# A nanobody against a PqqD family protein

The target is a PqqD family protein of the HPr-rel-A system from Desulfinum's sequence class: MKREDGRWRANKSWVHPYEWDQTVLYHELSGDLHILSPIAEAVWRRLEEGPAATAELVNRVRGELDLQWTADLEEQVVALFQEMDASGLIERTFP

The starting nanobody, numbered sequentially, is: EVQLVESGGGLVQPGGSLRLSCAASGSTSGILLKAWYRQAPGKGRELVAGIFSSGGTFYADSVKGRFTISRDNAKNTLYLQMNSLRPEDTAVYYCAFYRPLGLLSRNLVYWGQGTLVTVSS

Co-folded model of the target and the binder:
């Protein structure tokens, strides 16, 4: 699968958001609550609008947060998508 | 490390009230979310209510209007006021404190040992 063809979507079937000054996601099957970091929140909010490719999500985070971008930070942002997937909050979609 | 001890459970008739307490000891620096969960025999643990460090609250649909989460930061204590209790509220109730970890979505969670609430006529 090409990297540009990989897409993500929010797991809206089992994940319920609670929002105040922070966003918390409740996963109804695992019973877990997840407090979203600002980066994770930006990812979640973009995916609430619809599925997105990895590159789109990275660009959204970069544009929304005033962070000094480095290769290390980009790697951590990509790793975050995998952790959110492992927690059942988001998932890969394949054409 | 945070240690949590729940108290206030007991036997109560339908329509009655109870107030649960969760006393925390140890460092609570960085705790951003506190919650009550419950677990009935033979069932999974379910969210009851939560309170953000900034004061916002949220509730499971099954308890909205009957339960109130609150806190006393000076006493490092979380509360759950339970009114209009029903037999289906019978469960062991647990408090949980959440400390977020960096950029990751994972949280460090501290759990209490639980306090039993029984609602029966």
């Amino acid at each position: 699968m090409k990297r540009e063809d990989g897409r993500w979507r929010a797991n809206k079937s089992w994940v319920h958001p609670y929002e105040w000054d922070q966003t918390v996601l409740y996963h109804e099957l695992s019973g877990d609550l997840h407090i979203l970091s600002p980066i994770a929140e930006a990812v979640w909010r973009r995916l609430e609008e619809g599925p997105a490719a990895t590159a789109e999500l990275v660009n959204r985070v970069r544009g929304e947060l005033d962070l000094q971008w480095t290769a290390d930070l980009e790697e951590q942002v990509v790793a975050l998508f995998q952790e959110m997937d492992a927690s059942g909050l988001i998932e890969r979609t394949f054409p | 490390e945070v240690q949590l001890v729940e108290s206030g459970g007991g036997l109560v008739q339908p329509g009655g009230s109870l107030r649960l307490s969760c006393a925390a000891s140890g460092s609570t620096s960085g705790i951003l979310l506190k919650a009550w969960y419950r677990q009935a025999p033979g069932k999974g643990r379910e969210l009851v209510a939560g309170i953000f460090s900034s004061g916002g609250t949220f509730y499971a649909d099954s308890v909205k209007g009957r339960f109130t989460i609150s806190r006393d930061n000076a006493k490092n204590t979380l509360y759950l006021q339970m009114n209009s209790l029903r037999p289906e509220d019978t469960a062991v109730y647990y408090c949980a404190f959440y400390r977020p970890l960096g950029l990751l979505s994972r949280n460090l969670v501290y759990w209490g040992q639980g306090t039993l609430v029984t609602v029966s006529s």

All structures and binding outcomes here are computed, and none has been tested by experiment.

## CDR3 at the helices and CDR2 at the Trp20 loop

Round 1 makes the substitution Ser105Val in the binder's CDR3, where serine only grazes the target's His34, Ile35, Leu80, Glu83 and Met84. Predicted affinity decreases. Valine meets the target's Glu83, Met84 and Leu89 and adds backbone hydrogen bonds, while the binder's Phe52 loses the target's Gln22. These mostly added contacts do not explain the outcome.

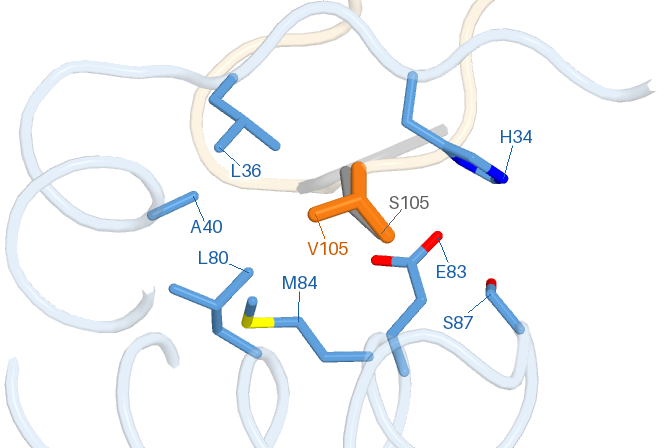
Ser105Val near the target's His34, Glu83 and Met84, with the old side chain gray, the new one orange and target residues blue. These views use one predicted model apiece and draw its polar contacts as dashes; only those that persist from model to model count as bonds in the text.

Round 2 pairs Ser54Lys in CDR2 with Asn107Thr in CDR3. Ser54 hydrogen-bonds to the target's Trp20 and Asp21, and Asn107 to the backbone of its Ile35. The predicted effect is negative. Lysine merely rests against Asp21 and threonine hardly reaches Ile35, so lost hydrogen bonds at either site may be responsible.

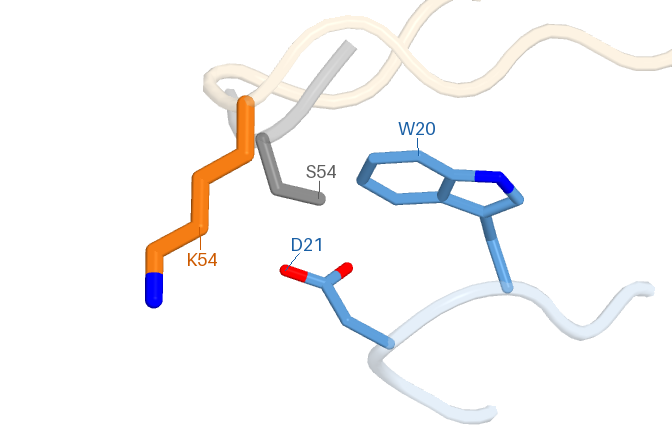
Ser54Lys beside the target's Trp20 and Asp21.

Round 3 combines Gly102Tyr, Leu103Ser and Ser105Leu. Gly102 and Ser105 make only glancing contacts, whereas Leu103 lies against the target's Ile39 and Gln76 and bonds through its backbone to Ser37. The set is predicted to diminish binding. Tyr102 reaches the target's Ser37 and Leu105 its Leu80, Glu83, Met84 and Leu89, but Ser103 holds nothing steadily, which may outweigh those gains.

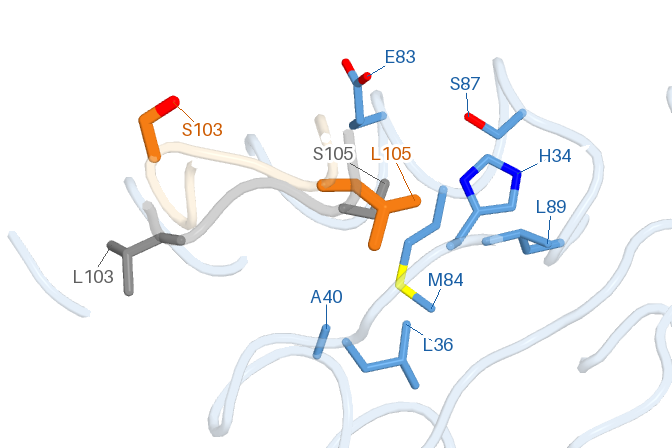
Ser105Leu and Leu103Ser, shown with the target's Leu36, Glu83, Met84 and Leu89.

Round 4 joins Ser54Lys to Tyr59Ile, replacing the serine bonded to the target's Trp20 and Asp21 and a CDR2 tyrosine that brushes its Tyr18. Predicted affinity decreases sharply. Lys54 scarcely meets Asp21, and both Ile59 and the binder's Leu47 lose Tyr18. Tyr59 may help position its neighbors, though it is not changed alone.

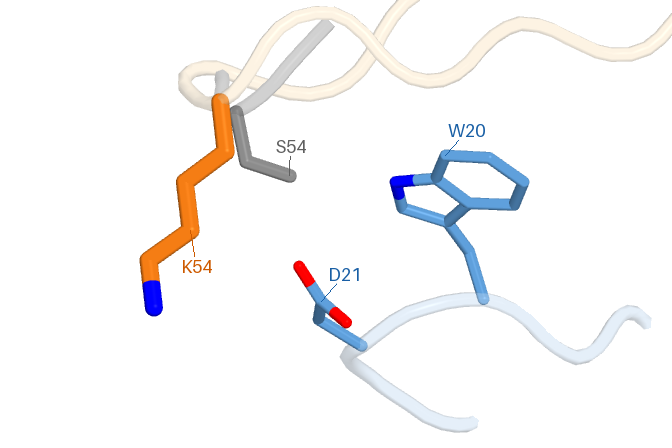
Ser54Lys with the target's Trp20 and Asp21.

Round 5 brings together Ser54Lys, Leu104Phe and Ser105Val. Ser54 has its two hydrogen-bond partners, Leu104 leans on the target's Glu83, and Ser105 is loosely engaged. Predicted affinity increases, and all three carry forward in the best design so far.

Phe104 spreads across the target's helical Gln76, Ala79, Leu80 and Glu83, and its backbone bonds to Ser37. Val105 sits among the target's Leu36, Met84 and Leu89, with backbone bonds to His34 and Glu83. The binder's Arg106 gains a backbone bond to Glu83 too, while Lys54 rests on the target's Asp21. The broad aromatic ring plausibly seats the loop so that these bonds can form, but its contribution is not isolated.

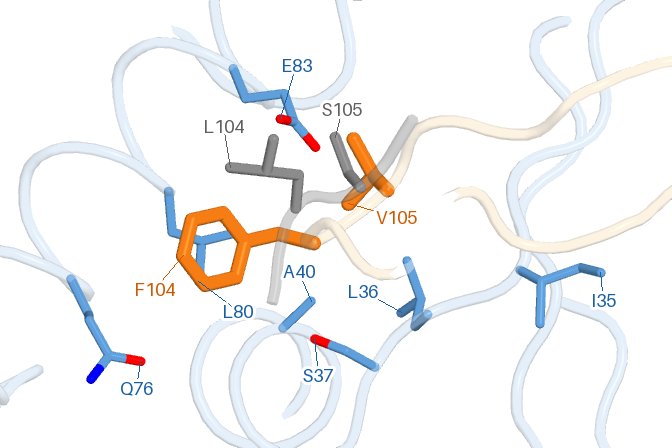
Ser105Val and Leu104Phe among the target's Leu36, Ser37, Gln76, Leu80 and Glu83.

## Around the Leu33–Ile35 strand, Ser37 and Trp20

Round 6 tests Asn107Thr alone, removing the amide that bonds to the backbone of the target's Ile35. This is predicted to diminish binding. Threonine still touches Ile35 but makes no replacement hydrogen bond, the likely cost in this setting.

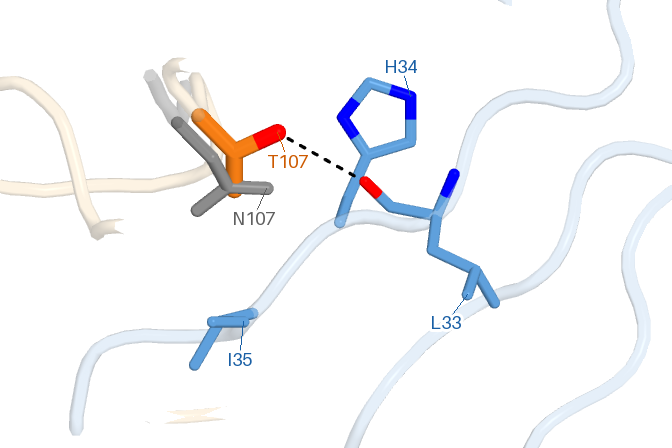
Asn107Thr beside the target's Leu33, His34 and Ile35.

Round 7 introduces Gly56Arg, Tyr59Ile and Leu103Gln, at positions that lightly touch the target's Trp20, Tyr18 and Ser37, respectively. The predicted effect is strongly negative. Arg56 gains contact with Trp20 and Gln103 stays peripheral, while Ile59 loses Tyr18 and the binder's Phe52 loses the target's Glu19. Tyr59Ile, shared with round 4, is a suspect, although replacing glycine could also strain CDR2.

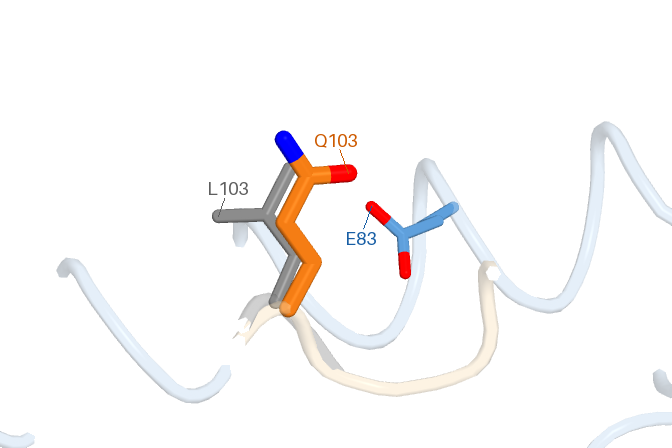
Leu103Gln, shown with the target's Glu83.

Round 8 couples Leu103Arg with Asn107Thr. Leu103 only skims the target's Ser37, and Asn107 still bonds to its Ile35 backbone. The pair is predicted to boost binding, and both enter the best design so far. Arg103 bonds to Ser37 through its backbone, and Phe104 gains the target's Ile39. Thr107 now hydrogen-bonds to the backbone of the target's Leu33 and lies against His34 and Ile35. Given round 6, Arg103 may shift the loop so that the shorter threonine finds a partner.

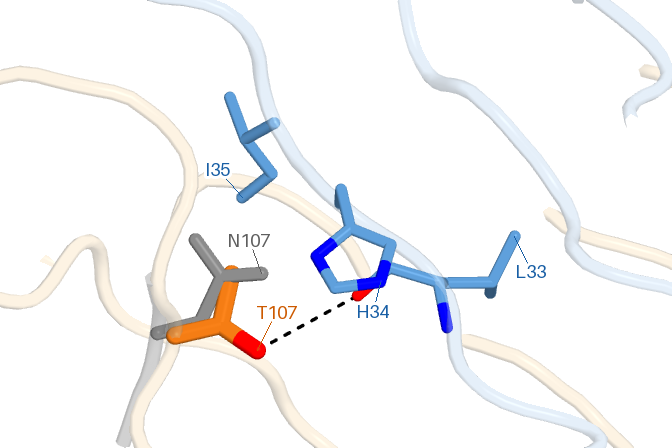
Asn107Thr along the target's Leu33, His34 and Ile35.

Round 9 applies Phe52Arg and Phe104Ala. Phe52 covers the target's Tyr18, Glu19, Trp20, Gln22 and Val24, while Phe104 spans its helices and bonds to Ser37. Predicted affinity decreases steeply, and the complex cannot be modelled with confidence. Removing two broad nonpolar surfaces probably weakens both patches, though their shares cannot be separated.

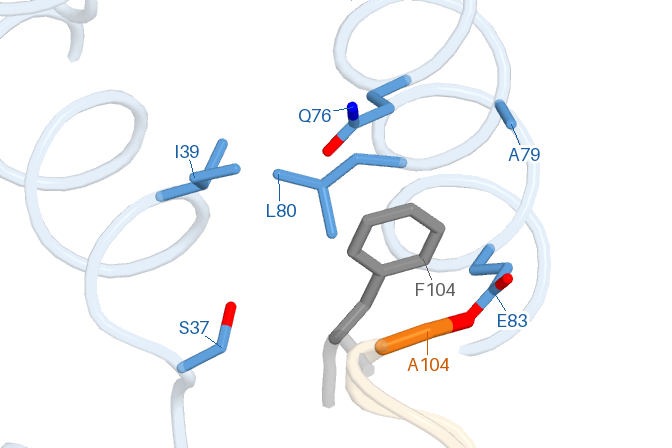
Phe104Ala, shown with the target's Ser37, Ile39, Gln76, Ala79, Leu80 and Glu83.

Round 10 makes Gly55Pro, at a CDR2 glycine in faint contact with the target's Trp20. The predicted effect is negative. Proline gains a backbone hydrogen bond to Trp20, but the binder's Phe52 loses the target's Glu19. The rigid ring may bend the loop away from its preferred shape.

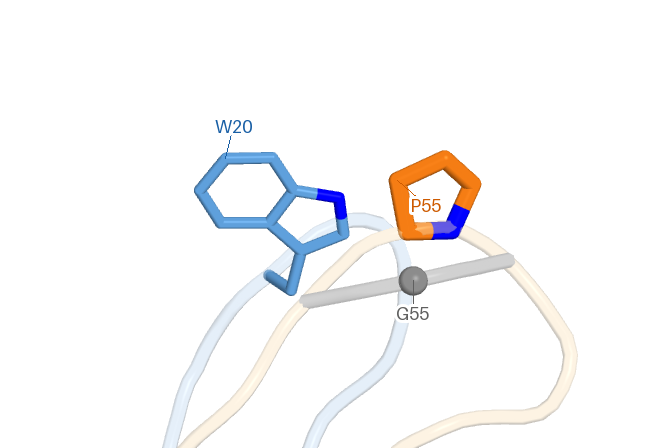
Gly55Pro next to the target's Trp20.

## The Glu83 region and the strand surface

Round 11 makes Val105Arg and Arg106Ser. Val105 occupies the nonpolar patch at the target's Leu36, Met84 and Leu89, and Arg106 forms a salt bridge with its Glu83. The pair is predicted to diminish binding greatly. Arg105 hardly touches Glu83, Ser106 has no stable partner, and Phe104 loses its bonds to the target's Ser37. Moving the charge by one position apparently sacrifices both the ion pair and the nonpolar fit.

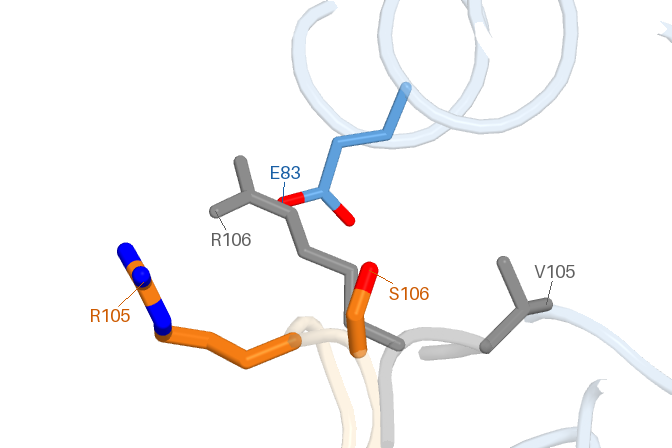
Val105Arg and Arg106Ser near the target's Glu83, with the old binder laid onto the new pose.

Round 12 combines Gly56Leu, Tyr59Gly and Thr107Gly. The first two positions graze the target's Trp20 and Tyr18, and Thr107 bonds to its Leu33 backbone. Predicted affinity decreases markedly, with no reliable placement of the binder. Glycine cannot supply threonine's hydroxyl, and the other two substitutions may distort CDR2.

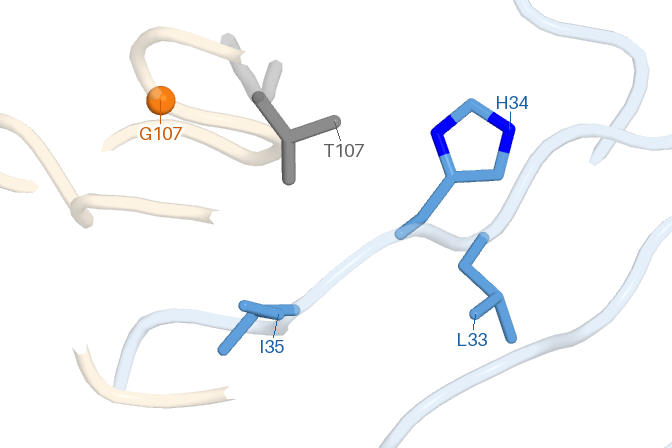
Thr107Gly, shown with the target's Leu33, His34 and Ile35.

Round 13 pairs Phe58Leu with Arg106Gly, replacing a CDR2 ring that rests on the target's Tyr18 and the charged partner of its Glu83. The predicted effect is strongly negative, and the binding geometry becomes uncertain. Lost aromatic contact, a lost salt bridge or a floppier CDR3 could each contribute.

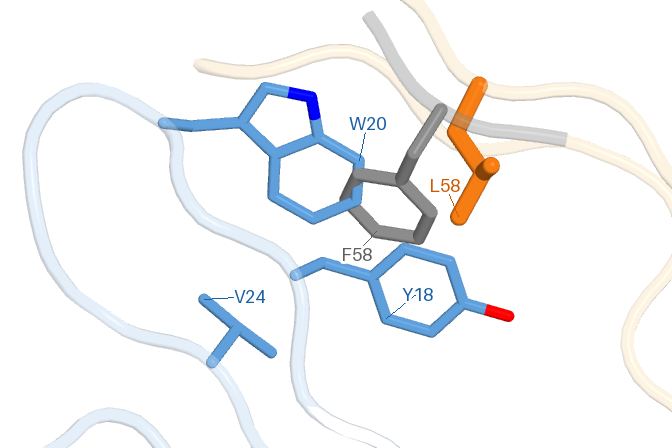
Phe58Leu, shown with the target's Tyr18, Trp20 and Val24.

Round 14 introduces Ala35Met in CDR1 and Thr107Ile. The binder's Ala35 just reaches the target's Leu33, whose backbone bonds to Thr107. Together they are predicted to diminish binding severely, leaving no trustworthy model of the complex. Isoleucine keeps threonine's branching without its hydroxyl, and methionine may crowd a space suited to alanine.

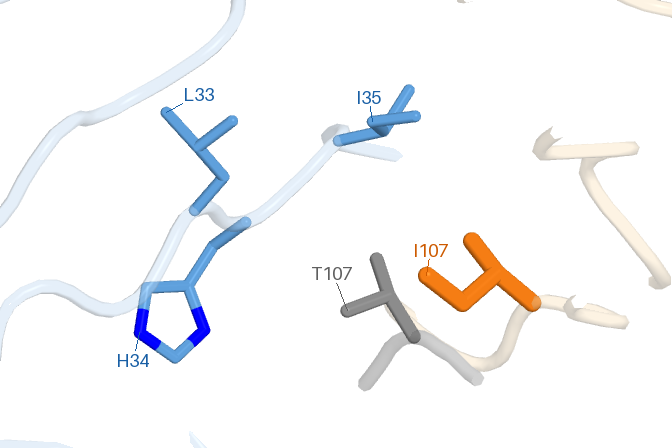
Thr107Ile, shown with the target's Leu33, His34 and Ile35.

Round 15 changes CDR3 with Tyr98Phe, Pro100Tyr and Thr107Met. Tyr98 contacts the target's Leu33, Pro100 its Ile35, and Thr107 runs along the same strand. Predicted affinity decreases greatly, and no dependable arrangement emerges. Position 107 again loses its polar group, while replacing proline may unsettle the loop.

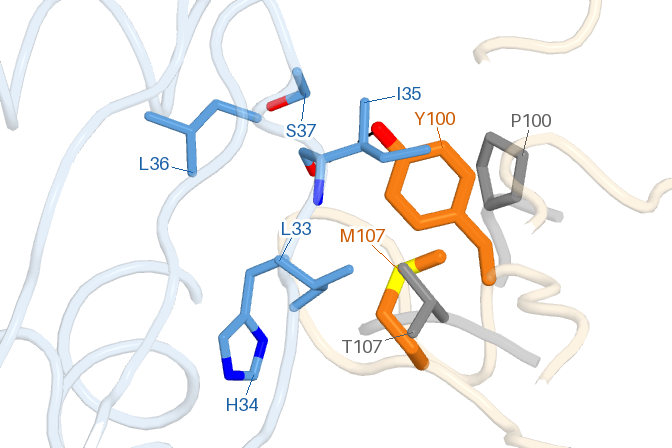
Thr107Met and Pro100Tyr, shown with the target's Leu33 through Ser37.

## CDR1 and CDR3 around Ile35

Round 16 combines Leu33Asn, Ala35Gly and Val105Ile. The binder's Leu33 touches the target's Val24, Leu33 and Ile35, Ala35 grazes that same target leucine, and Val105 sits beside the target's Met84. The predicted effect is heavily negative, and the binder's position is unresolved. A polar amide probably suits the nonpolar strand surface poorly, but added flexibility at 35 or bulk at 105 may also matter.

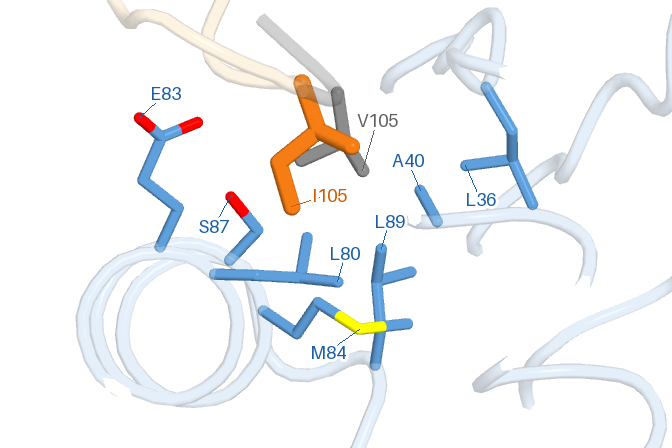
Val105Ile, shown with the target's Leu36, Leu80, Glu83, Met84 and Leu89.

Round 17 restores three starting residues through Arg103Leu, Val105Ser and Thr107Asn. The outgoing residues bond to the target's Ser37, to its His34 and Glu83, and to its Leu33, respectively. Predicted affinity decreases. Leu103 keeps the Ser37 bond, but Ser105 makes only slight contacts, Asn107 touches the target's Ile35 without bonding, and Phe104 loses its own Ser37 bonds. The CDR3 residues appear to support one another, so a ring at 104 is probably insufficient alone.

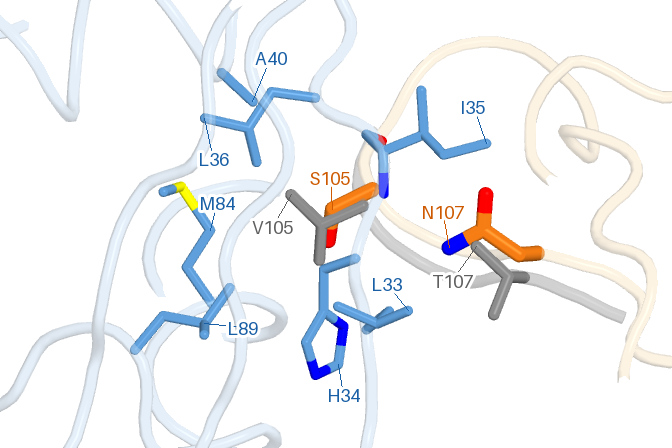
Val105Ser and Thr107Asn near the target's Leu33, His34, Ile35, Leu36 and Met84.

Round 18 makes Leu33Val, shortening the CDR1 side chain that meets the target's Val24, Leu33 and Ile35. The substitution is predicted to boost binding and is kept. Valine retains only Ile35, but the binder's Phe58 gains Val24, and its framework Tyr37 trades contact with the target's Leu33 for Tyr26. A smaller, still nonpolar residue may let these rings settle closer.

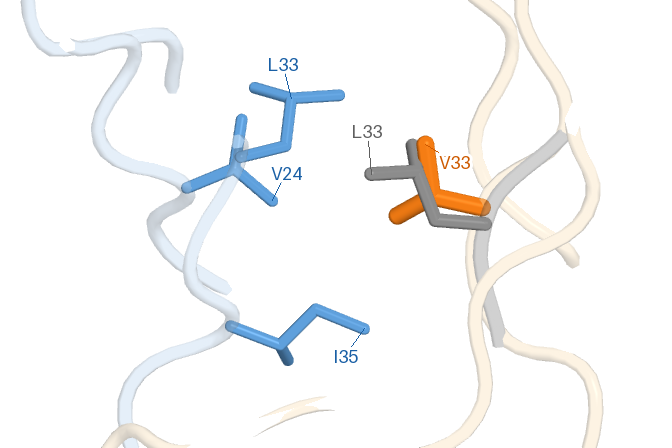
Leu33Val facing the target's Val24, Leu33 and Ile35.

## The interface as a whole

The best design overall carries Leu33Val, Ser54Lys, Leu103Arg, Leu104Phe, Ser105Val and Asn107Thr. Its interface is modelled confidently, and its predicted affinity is far above that of the start.

Its sequence is: EVQLVESGGGLVQPGGSLRLSCAASGSTSGILVKAWYRQAPGKGRELVAGIFSKGGTFYADSVKGRFTISRDNAKNTLYLQMNSLRPEDTAVYYCAFYRPLGRFVRTLVYWGQGTLVTVSS

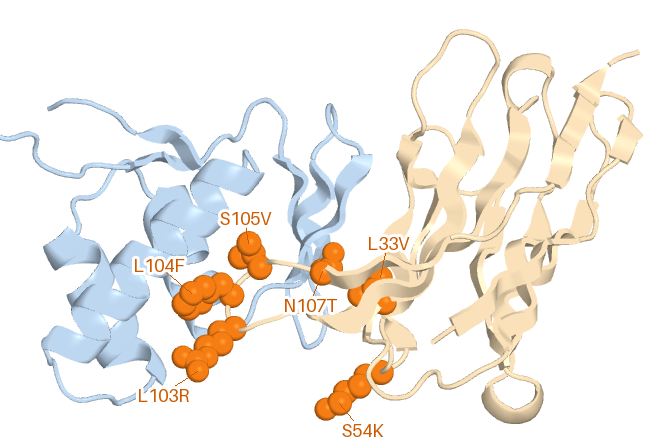
The final complex, with the target pale blue, the binder pale orange and side chains that differ from the start as orange spheres.

On the target's helical side, the predictions favor a CDR3 with an aromatic ring at 104 against Ile39, Ala79 and Leu80, together with a compact nonpolar residue at 105 beside Leu36, Met84 and Leu89. They favor arginine at 106 near the target's Glu83, and Arg103 paired with a small hydrogen-bonding threonine at 107. This loop uses its backbone to bond to the target's His34, Ser37 and Glu83.

Across the target's strands, the favored binder keeps Phe52 and Phe58 near Tyr18 and Val24, framework Tyr37 and Leu47 at Tyr26, and Tyr98 and Pro100 at Leu33 and Ile35. Its own position 33 is best small and nonpolar.

The predictions disfavor proline at 55 and, on evidence from combined substitutions only, removing the rings at 52, 58, 59 or 104, moving the charge from 106 to 105, or stripping the polar group from 107. Extra contacts alone do not ensure a predicted gain, and a substitution disfavored by itself can belong to a favored combination.